# Mutations in an antibody Fv directed at an Aeromicrobium immunity protein

A tryptophan on a β-strand stands out in an otherwise largely acidic site on immunity protein 51 of a polymorphic toxin system from Aeromicrobium. An antibody Fv was varied against this site. All structures and binding outcomes here came from computation, and none was measured.

Target sequence: MTDAAPFRLWTGDDAPSLVLDCGGTPVDDLVLSRQTEPNGYFWEGVLTLLDPLLADSLELDSEADMFCAYGEISSLDRARVLLEPYVLEPERMASLLDRADAEGIDLDDLADPMPVGRPTLFSRLFRRHG

Starting Fv: VH: QVQLVQSGAEVKKPGSSVKVSCKASGYPSIFHATHWVRQAPGQGLEWMGWIRMDNGDTQYNEKFKGRVTITADKSTSTAYMELSSLRSEDTAVYYCARTHSRERYWGQGTTVTVSS VL: DIQMTQSPSSLSASVGDRVTITCKASQNIWKNVAWYQQKPGKAPKSLISSASYLNSGVPSRFSGSGSGTDFTLTISSLQPEDFATYFCQQYFSKVWTFGQGTKVEIK

In silico complex, binder last:
Amino acid sequence: MTDAAPFRLWTGDDAPSLVLDCGGTPVDDLVLSRQTEPNGYFWEGVLTLLDPLLADSLELDSEADMFCAYGEISSLDRARVLLEPYVLEPERMASLLDRADAEGIDLDDLADPMPVGRPTLFSRLFRRHG
Amino acid sequence: QVQLVQSGAEVKKPGSSVKVSCKASGYPSIFHATHWVRQAPGQGLEWMGWIRMDNGDTQYNEKFKGRVTITADKSTSTAYMELSSLRSEDTAVYYCARTHSRERYWGQGTTVTVSS
Amino acid sequence: DIQMTQSPSSLSASVGDRVTITCKASQNIWKNVAWYQQKPGKAPKSLISSASYLNSGVPSRFSGSGSGTDFTLTISSLQPEDFATYFCQQYFSKVWTFGQGTKVEIK
């Protein structure tokens, strides 16, 4: 279903896109009350937490007031279906935020790439377990 | 390859208007805002406003309200910034900028000189 | 508007020095900070996004850190080509604001 109120599925030219405009969702106040910003990067994090393989199959290109993803239309529709309940239903989002808190996950940077060319703290800690 | 290409330098008299263009190429999306930012000689960067090409929505820095108009032509992927009632303190380099792949991409800048 | 207060306004350093520039936001902006390098007559060049993400093509001697209100740009070993002015920027809102800049001069 491509006409769900929060998401738009765009099929222009060469780049099918899934778009959510941030800042007007039923869950915004809840997310803010949990010390988290409900911006495009937050929604990239939500997708990544819910289905990391699907998130990895898409090109995420959000900004502060917009979630945006490119990819195959079927994958974009799967992402829309997966995310839509969390945009619309505060109780579903509350449960996800409780899970993220329990696991120590910061949703607004879960999808952030690692710095290029640097060893991570994790990789440095495990290099010398001999 | 993502590019923002701006129109050339302008010399204007006080009280006139200037319109700067910013053409985007290599961008797959019309949903990202195009921002306008200026920099007076020896000064910092000052945000002027933004437009989204998909719906024409704009927001302006209140400092410029009534003098700045931002428009877009979706068919040419071009945004425009018009500043009216020019003053000498409007002498600056004017930039457009957009987010793509978590980075901000900037046009090359358009020098506007306002002199009597 | 969200204020970005940058320090120092200028510094002089030698090739090989570690350089640190700080930026403070007037409110919580989470990680919504970018850092730029600007050379005379050129547009700003994007270095860092999301407080700590090193942008494509940027040398690994540049790094960023921080969240909330306090942010830092670090150049681990200053090179002659790093002579420039550096700006922080918040994009927590679409009303962008910038630090006043830090001019880095090579001794």

The prefixes H: and L: mark heavy- and light-chain residues, and target residues have none. Numbering is sequential along each chain. Each step was compared with the parent sequence, the best design up to that point.

## Step 1: H:Pro28 to Phe, L:Ile29 to Val

H:Pro28 rested against Tyr70, while L:Ile29 had no lasting target contact. Predicted binding was essentially unchanged, and the parent sequence was kept. Neither new residue engaged the target, suggesting that the proline contact was dispensable.

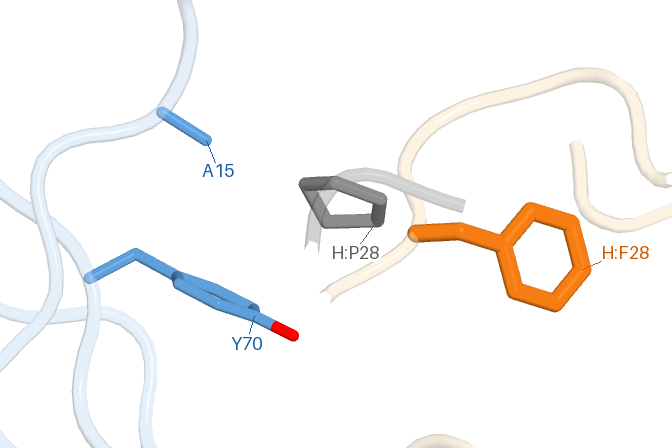
H:Pro28 to Phe is shown with Ala15 and Tyr70, the old side chain in gray, the new in orange and target residues in blue. Throughout, dashed lines are the polar contacts of just the one model drawn; the text follows the consensus of the predictions, so the two can differ.

## Step 2: H:His32 to Ser, L:Asn32 to Leu

H:His32 hydrogen-bonded to the Asp61 backbone and lay against Glu63, Met66 and Cys68; L:Asn32 grazed Asn39 and Tyr41. The pair was predicted to impair binding severely and was discarded. Although the leucine reached Tyr41, the serine only brushed Glu63 and Met66, probably being too small to replace the ring.

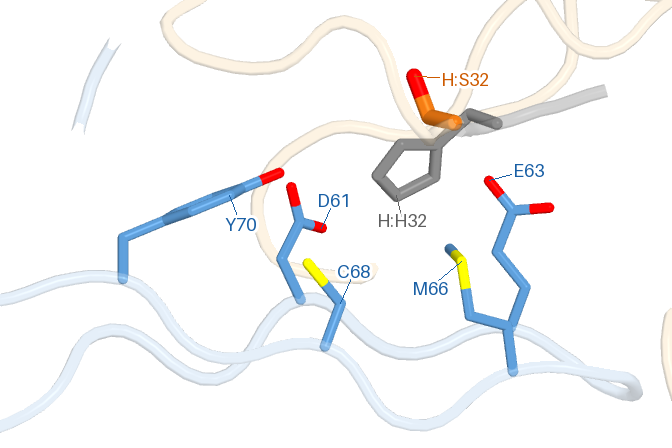
H:His32 to Ser is shown with Asp61, Glu63, Met66 and Cys68.

## Step 3: H:Asp54 to Arg, L:Tyr91 to Phe

H:Asp54 formed a salt bridge with Arg8, and L:Tyr91 touched Tyr41. This variant ranked far lower and was dropped. The pose shifted, leaving the phenylalanine just within reach of Ala64 and the new arginine near Arg8. Charge repulsion was a plausible cause, though neither mutation was tested alone.

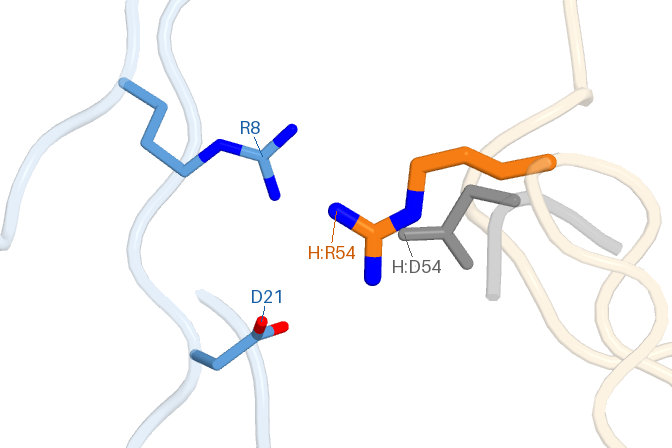
H:Asp54 to Arg is shown with Arg8 and Asp21.

## Step 4: H:Ser29 to Leu, H:Phe31 to Lys

H:Ser29 touched Tyr70, and H:Phe31 contacted Arg8, Trp10, Val19 and Met66. Expected affinity stayed about level, so the parent sequence remained. In a shifted pose, the leucine still met Tyr70, while the lysine lay along Trp10 and paired with Asp13. That salt bridge may have offset the lost nonpolar contacts.

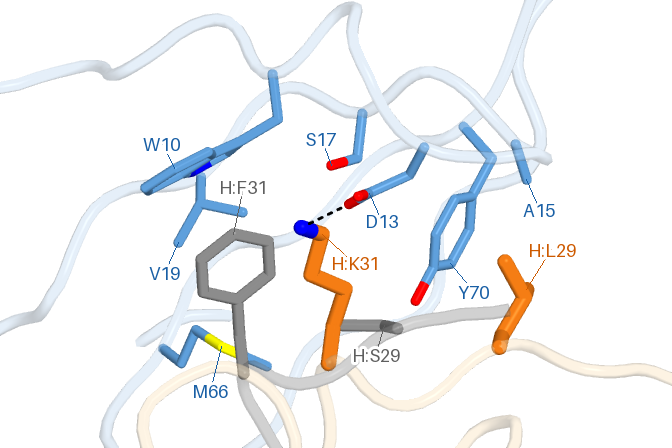
H:Ser29 to Leu and H:Phe31 to Lys are shown with Trp10, Asp13, Val19, Met66 and Tyr70.

## Step 5: H:Asp54 to Tyr, H:Ser101 to Asn

H:Asp54 paired with Arg8, and the H:Ser101 backbone hydrogen-bonded to Asp61. Together the mutations were predicted to improve binding, and both were carried forward. The tyrosine leaned on Arg8 and hydrogen-bonded to it, while the asparagine preserved the backbone bond. The pose moved, and L:Lys31 gained a salt bridge with Asp108. An aromatic ring suits arginine's flat guanidinium group, which may explain part of the gain.

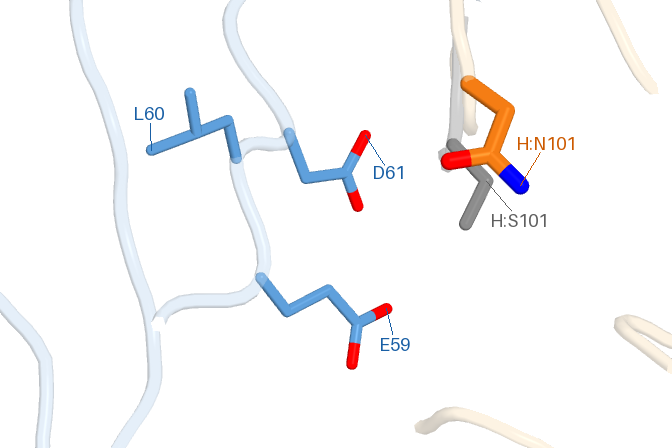
H:Ser101 to Asn is shown with Glu59, Leu60 and Asp61.

## Step 6: H:Thr99 to Val, H:Arg102 to Ile

H:Thr99 touched Glu63; H:Arg102 lay against Tyr41 and formed salt bridges with Glu44 and Asp112. The change was expected to reduce affinity sharply and was not kept. No reliable pose emerged, so new contacts could not be assigned. Losing a positive charge beside acidic residues may have contributed.

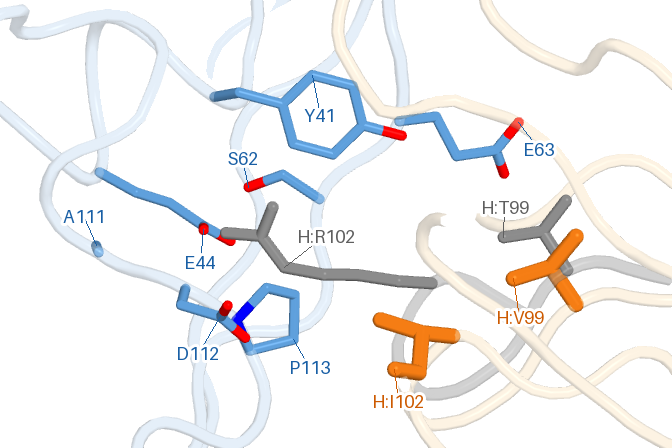
H:Thr99 to Val and H:Arg102 to Ile are shown with Tyr41, Glu44, Glu63 and Asp112.

## Step 7: H:Thr99 to Tyr, H:Arg102 to Val

The threonine beside Glu63 and the arginine bridging Glu44 and Asp112 were again replaced. The design ranked far below the parent sequence and was set aside. In an altered pose, the tyrosine hydrogen-bonded to Tyr41 and the Ser62 backbone, and the valine met Leu110. These contacts apparently could not make up for the lost salt bridges.

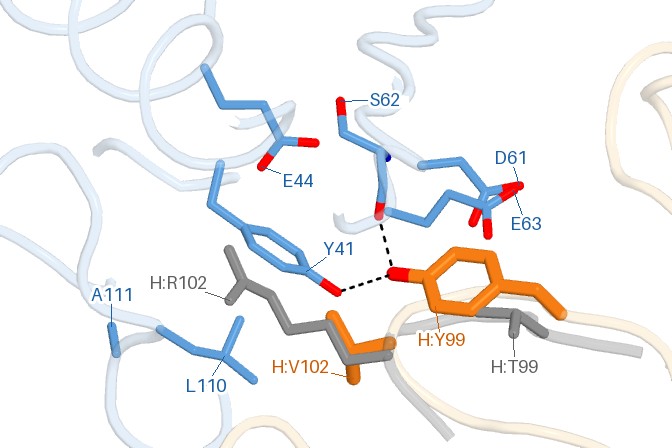
H:Thr99 to Tyr and H:Arg102 to Val are shown with Tyr41, Glu44, Ser62 and Leu110.

## Step 8: H:Ile30 to Leu, H:Ala33 to Tyr

H:Ile30 contacted Trp10 and Asp14, and the H:Ala33 backbone hydrogen-bonded to Glu63. This pair was expected to enhance affinity and entered the parent sequence. The leucine retained Trp10 and the tyrosine retained the backbone bond, so the contacts did not explain the gain.

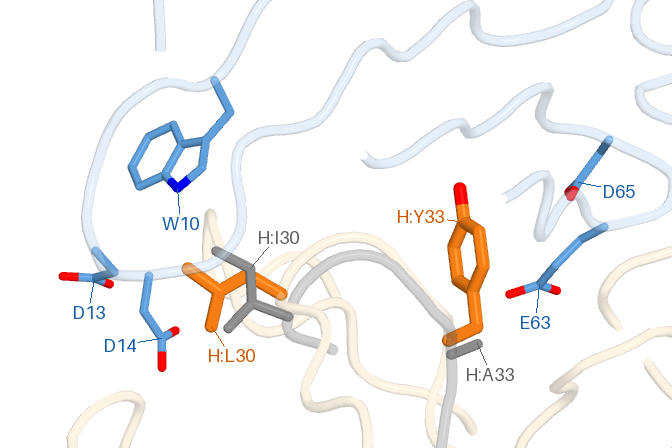
H:Ile30 to Leu and H:Ala33 to Tyr are shown with Trp10, Asp14 and Glu63.

## Step 9: H:Ser29 to Asp, H:Arg102 to Trp

H:Ser29 now lacked a stable contact, while H:Arg102 still engaged Tyr41, Glu44 and Asp112. The mutations were predicted to diminish binding greatly and were rejected. The tryptophan touched Tyr41 and Pro113 and hydrogen-bonded to Glu44, but could form no salt bridge. The aspartate found no partner. Both made the Fv more negative, which probably suited this acidic target poorly.

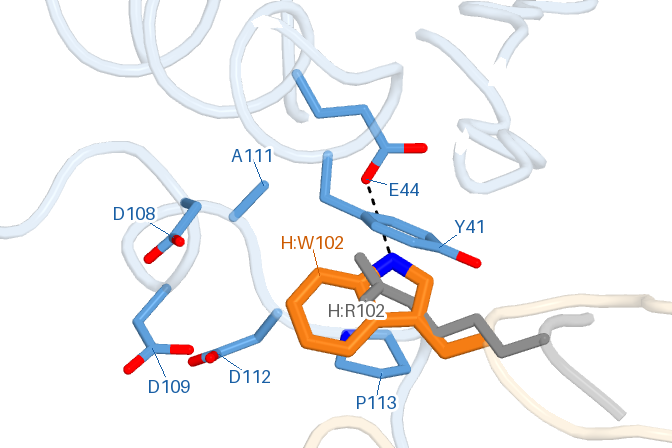
H:Arg102 to Trp is shown with Tyr41, Glu44, Asp112 and Pro113.

## Step 10: H:Leu30 to Ile, H:Phe31 to His, L:Phe92 to Tyr

H:Leu30 touched Trp10; H:Phe31 contacted Met1, Trp10, Ser17, Val19 and Met66; and L:Phe92 lay against Glu37. The variant ranked higher and became the parent sequence. The restored isoleucine and the new tyrosine kept the same partners. The histidine sat among Trp10, Val19, Met66 and Tyr70 and hydrogen-bonded to Ser17. A polar ring may fit this mixed surface well, although its contribution was not isolated.

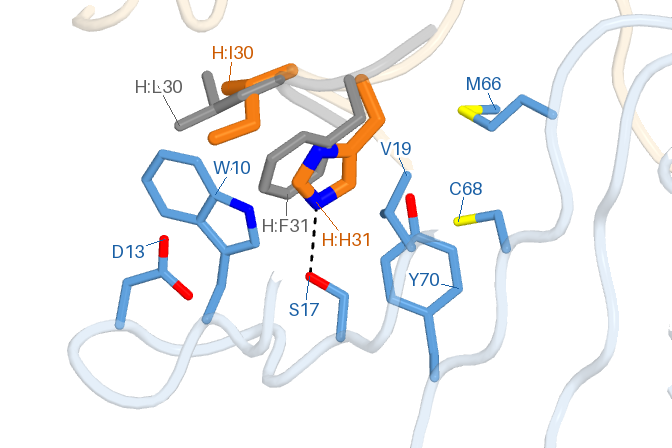
H:Leu30 to Ile and H:Phe31 to His are shown with Trp10, Ser17, Val19, Met66 and Tyr70.

## Step 11: L:Lys31 to Arg, L:Leu54 to Pro

L:Lys31 formed salt bridges with Asp106 and Asp108, and L:Leu54 touched Val116. Little change in binding was predicted, and neither mutation was adopted. The arginine kept both bridges, suggesting that either cation served. The proline lost Val116 at no evident net cost.

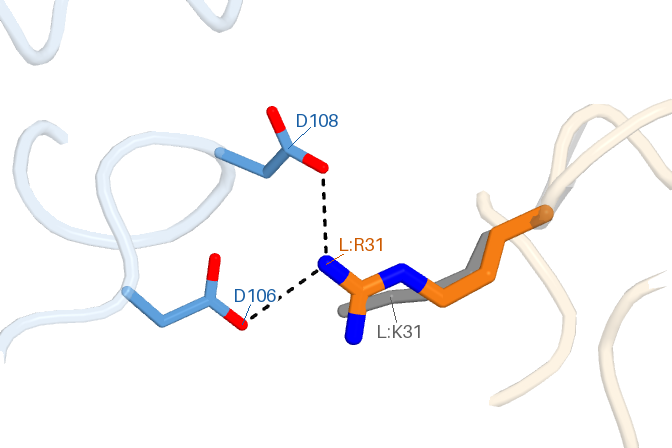
L:Lys31 to Arg is shown with Asp106 and Asp108.

## Step 12: H:Tyr27 to Phe, H:Arg102 to Lys

H:Tyr27 grazed Asp61, and H:Arg102 lay against Tyr41 and paired with Asp112. The design ranked alongside the parent sequence, which was retained. The phenylalanine made no persistent contact, whereas the lysine reproduced the arginine's interactions. Given the large losses in steps with isoleucine, valine or tryptophan here, positive charge appeared to be the important feature.

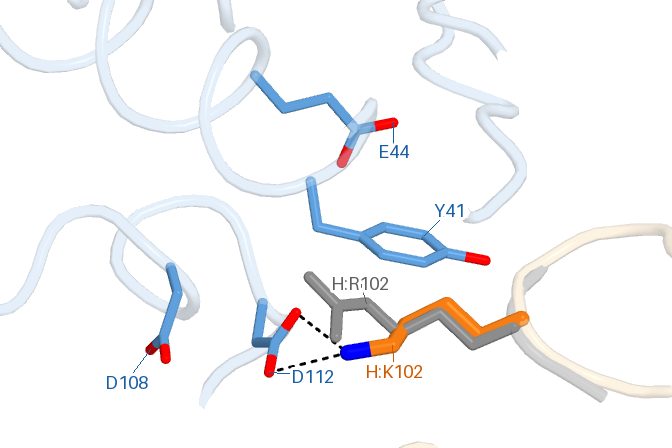
H:Arg102 to Lys is shown with Tyr41, Glu44, Asp108 and Asp112.

## Step 13: H:His32 to Tyr, L:Tyr91 to His, L:Tyr92 to Ile

H:His32 still bonded to the Asp61 backbone amid Glu63, Met66 and Cys68; L:Tyr91 touched Ala64, and L:Tyr92 touched Glu37. The combination was predicted to impair binding and was dropped. H:Tyr32 held no stable contact, the neighbouring backbone bond to Glu63 disappeared, and both light-chain replacements only skimmed the target. Tyrosine was perhaps too large where serine had been too small, though the other mutations may have shared in the loss.

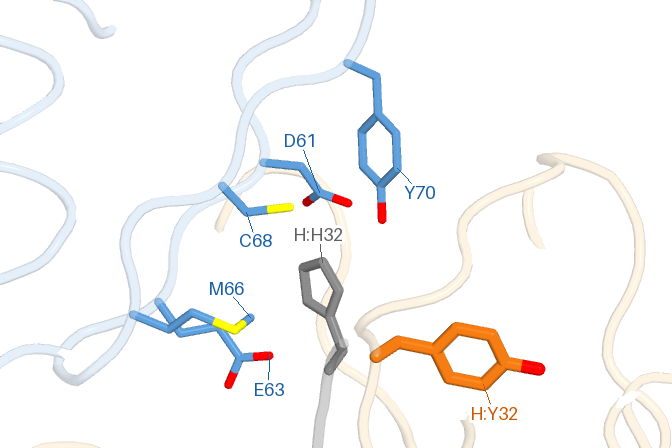
H:His32 to Tyr is shown with Asp61, Glu63, Met66 and Cys68.

## Step 14: H:Ser29 to Thr, L:Leu54 to Phe

H:Ser29 now hydrogen-bonded to Tyr70, and L:Leu54 rested on Val116. Predicted affinity hardly moved, and the parent sequence stood. The threonine lost the hydrogen bond and the phenylalanine kept Val116, consistent with some tolerance at both positions.

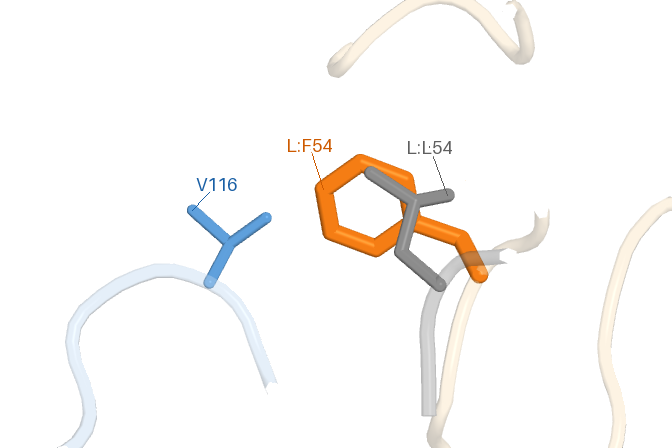
L:Leu54 to Phe is shown with Val116.

## The resulting Fv

The best design came from step 10 and ranked far higher than the starting Fv, with a confidently predicted interface. It carried H:Phe31 to His, H:Ala33 to Tyr, H:Asp54 to Tyr, H:Ser101 to Asn and L:Phe92 to Tyr.

Final sequence: VH: QVQLVQSGAEVKKPGSSVKVSCKASGYPSIHHYTHWVRQAPGQGLEWMGWIRMYNGDTQYNEKFKGRVTITADKSTSTAYMELSSLRSEDTAVYYCARTHNRERYWGQGTTVTVSS VL: DIQMTQSPSSLSASVGDRVTITCKASQNIWKNVAWYQQKPGKAPKSLISSASYLNSGVPSRFSGSGSGTDFTLTISSLQPEDFATYFCQQYYSKVWTFGQGTKVEIK

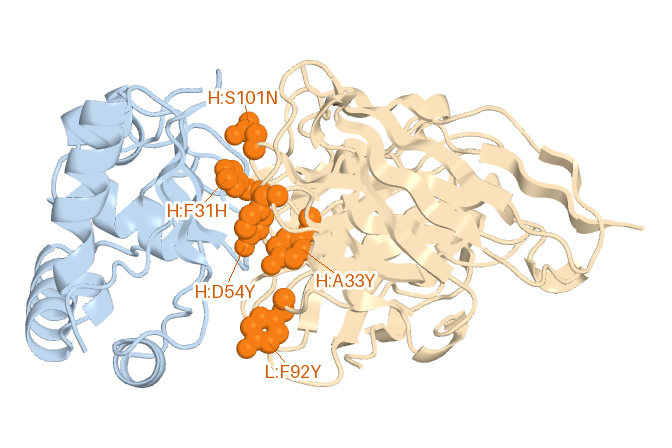
The final complex is shown with the target in pale blue, the Fv in pale orange and side chains that differ from the start as orange spheres.

## What the predictions favored

The predictions most clearly favored histidine at H:32, fitted against Asp61, Glu63, Met66 and Cys68, and arginine or lysine at H:102, beside Tyr41 and Asp112. Around Trp10, the higher-ranking designs had a branched aliphatic residue at H:30, a hydrogen-bonding ring at H:31 in the best case, and tyrosine at H:54 against Arg8. Backbone bonds from H:33 and H:101 held Glu63 and Asp61. The light chain supplied aromatic rings at L:30 and L:92 near Glu37, and a cation at L:31 for Asp106 and Asp108.

The predictions disfavored uncharged hydrophobic residues at H:102, smaller or bulkier replacements for H:His32, and arginine at H:54 facing Arg8. Changes at H:Thr99 and L:Tyr91 also occurred only in lower-ranking designs, but always alongside one of those three. Because every step combined mutations, these preferences for individual positions remain inferences.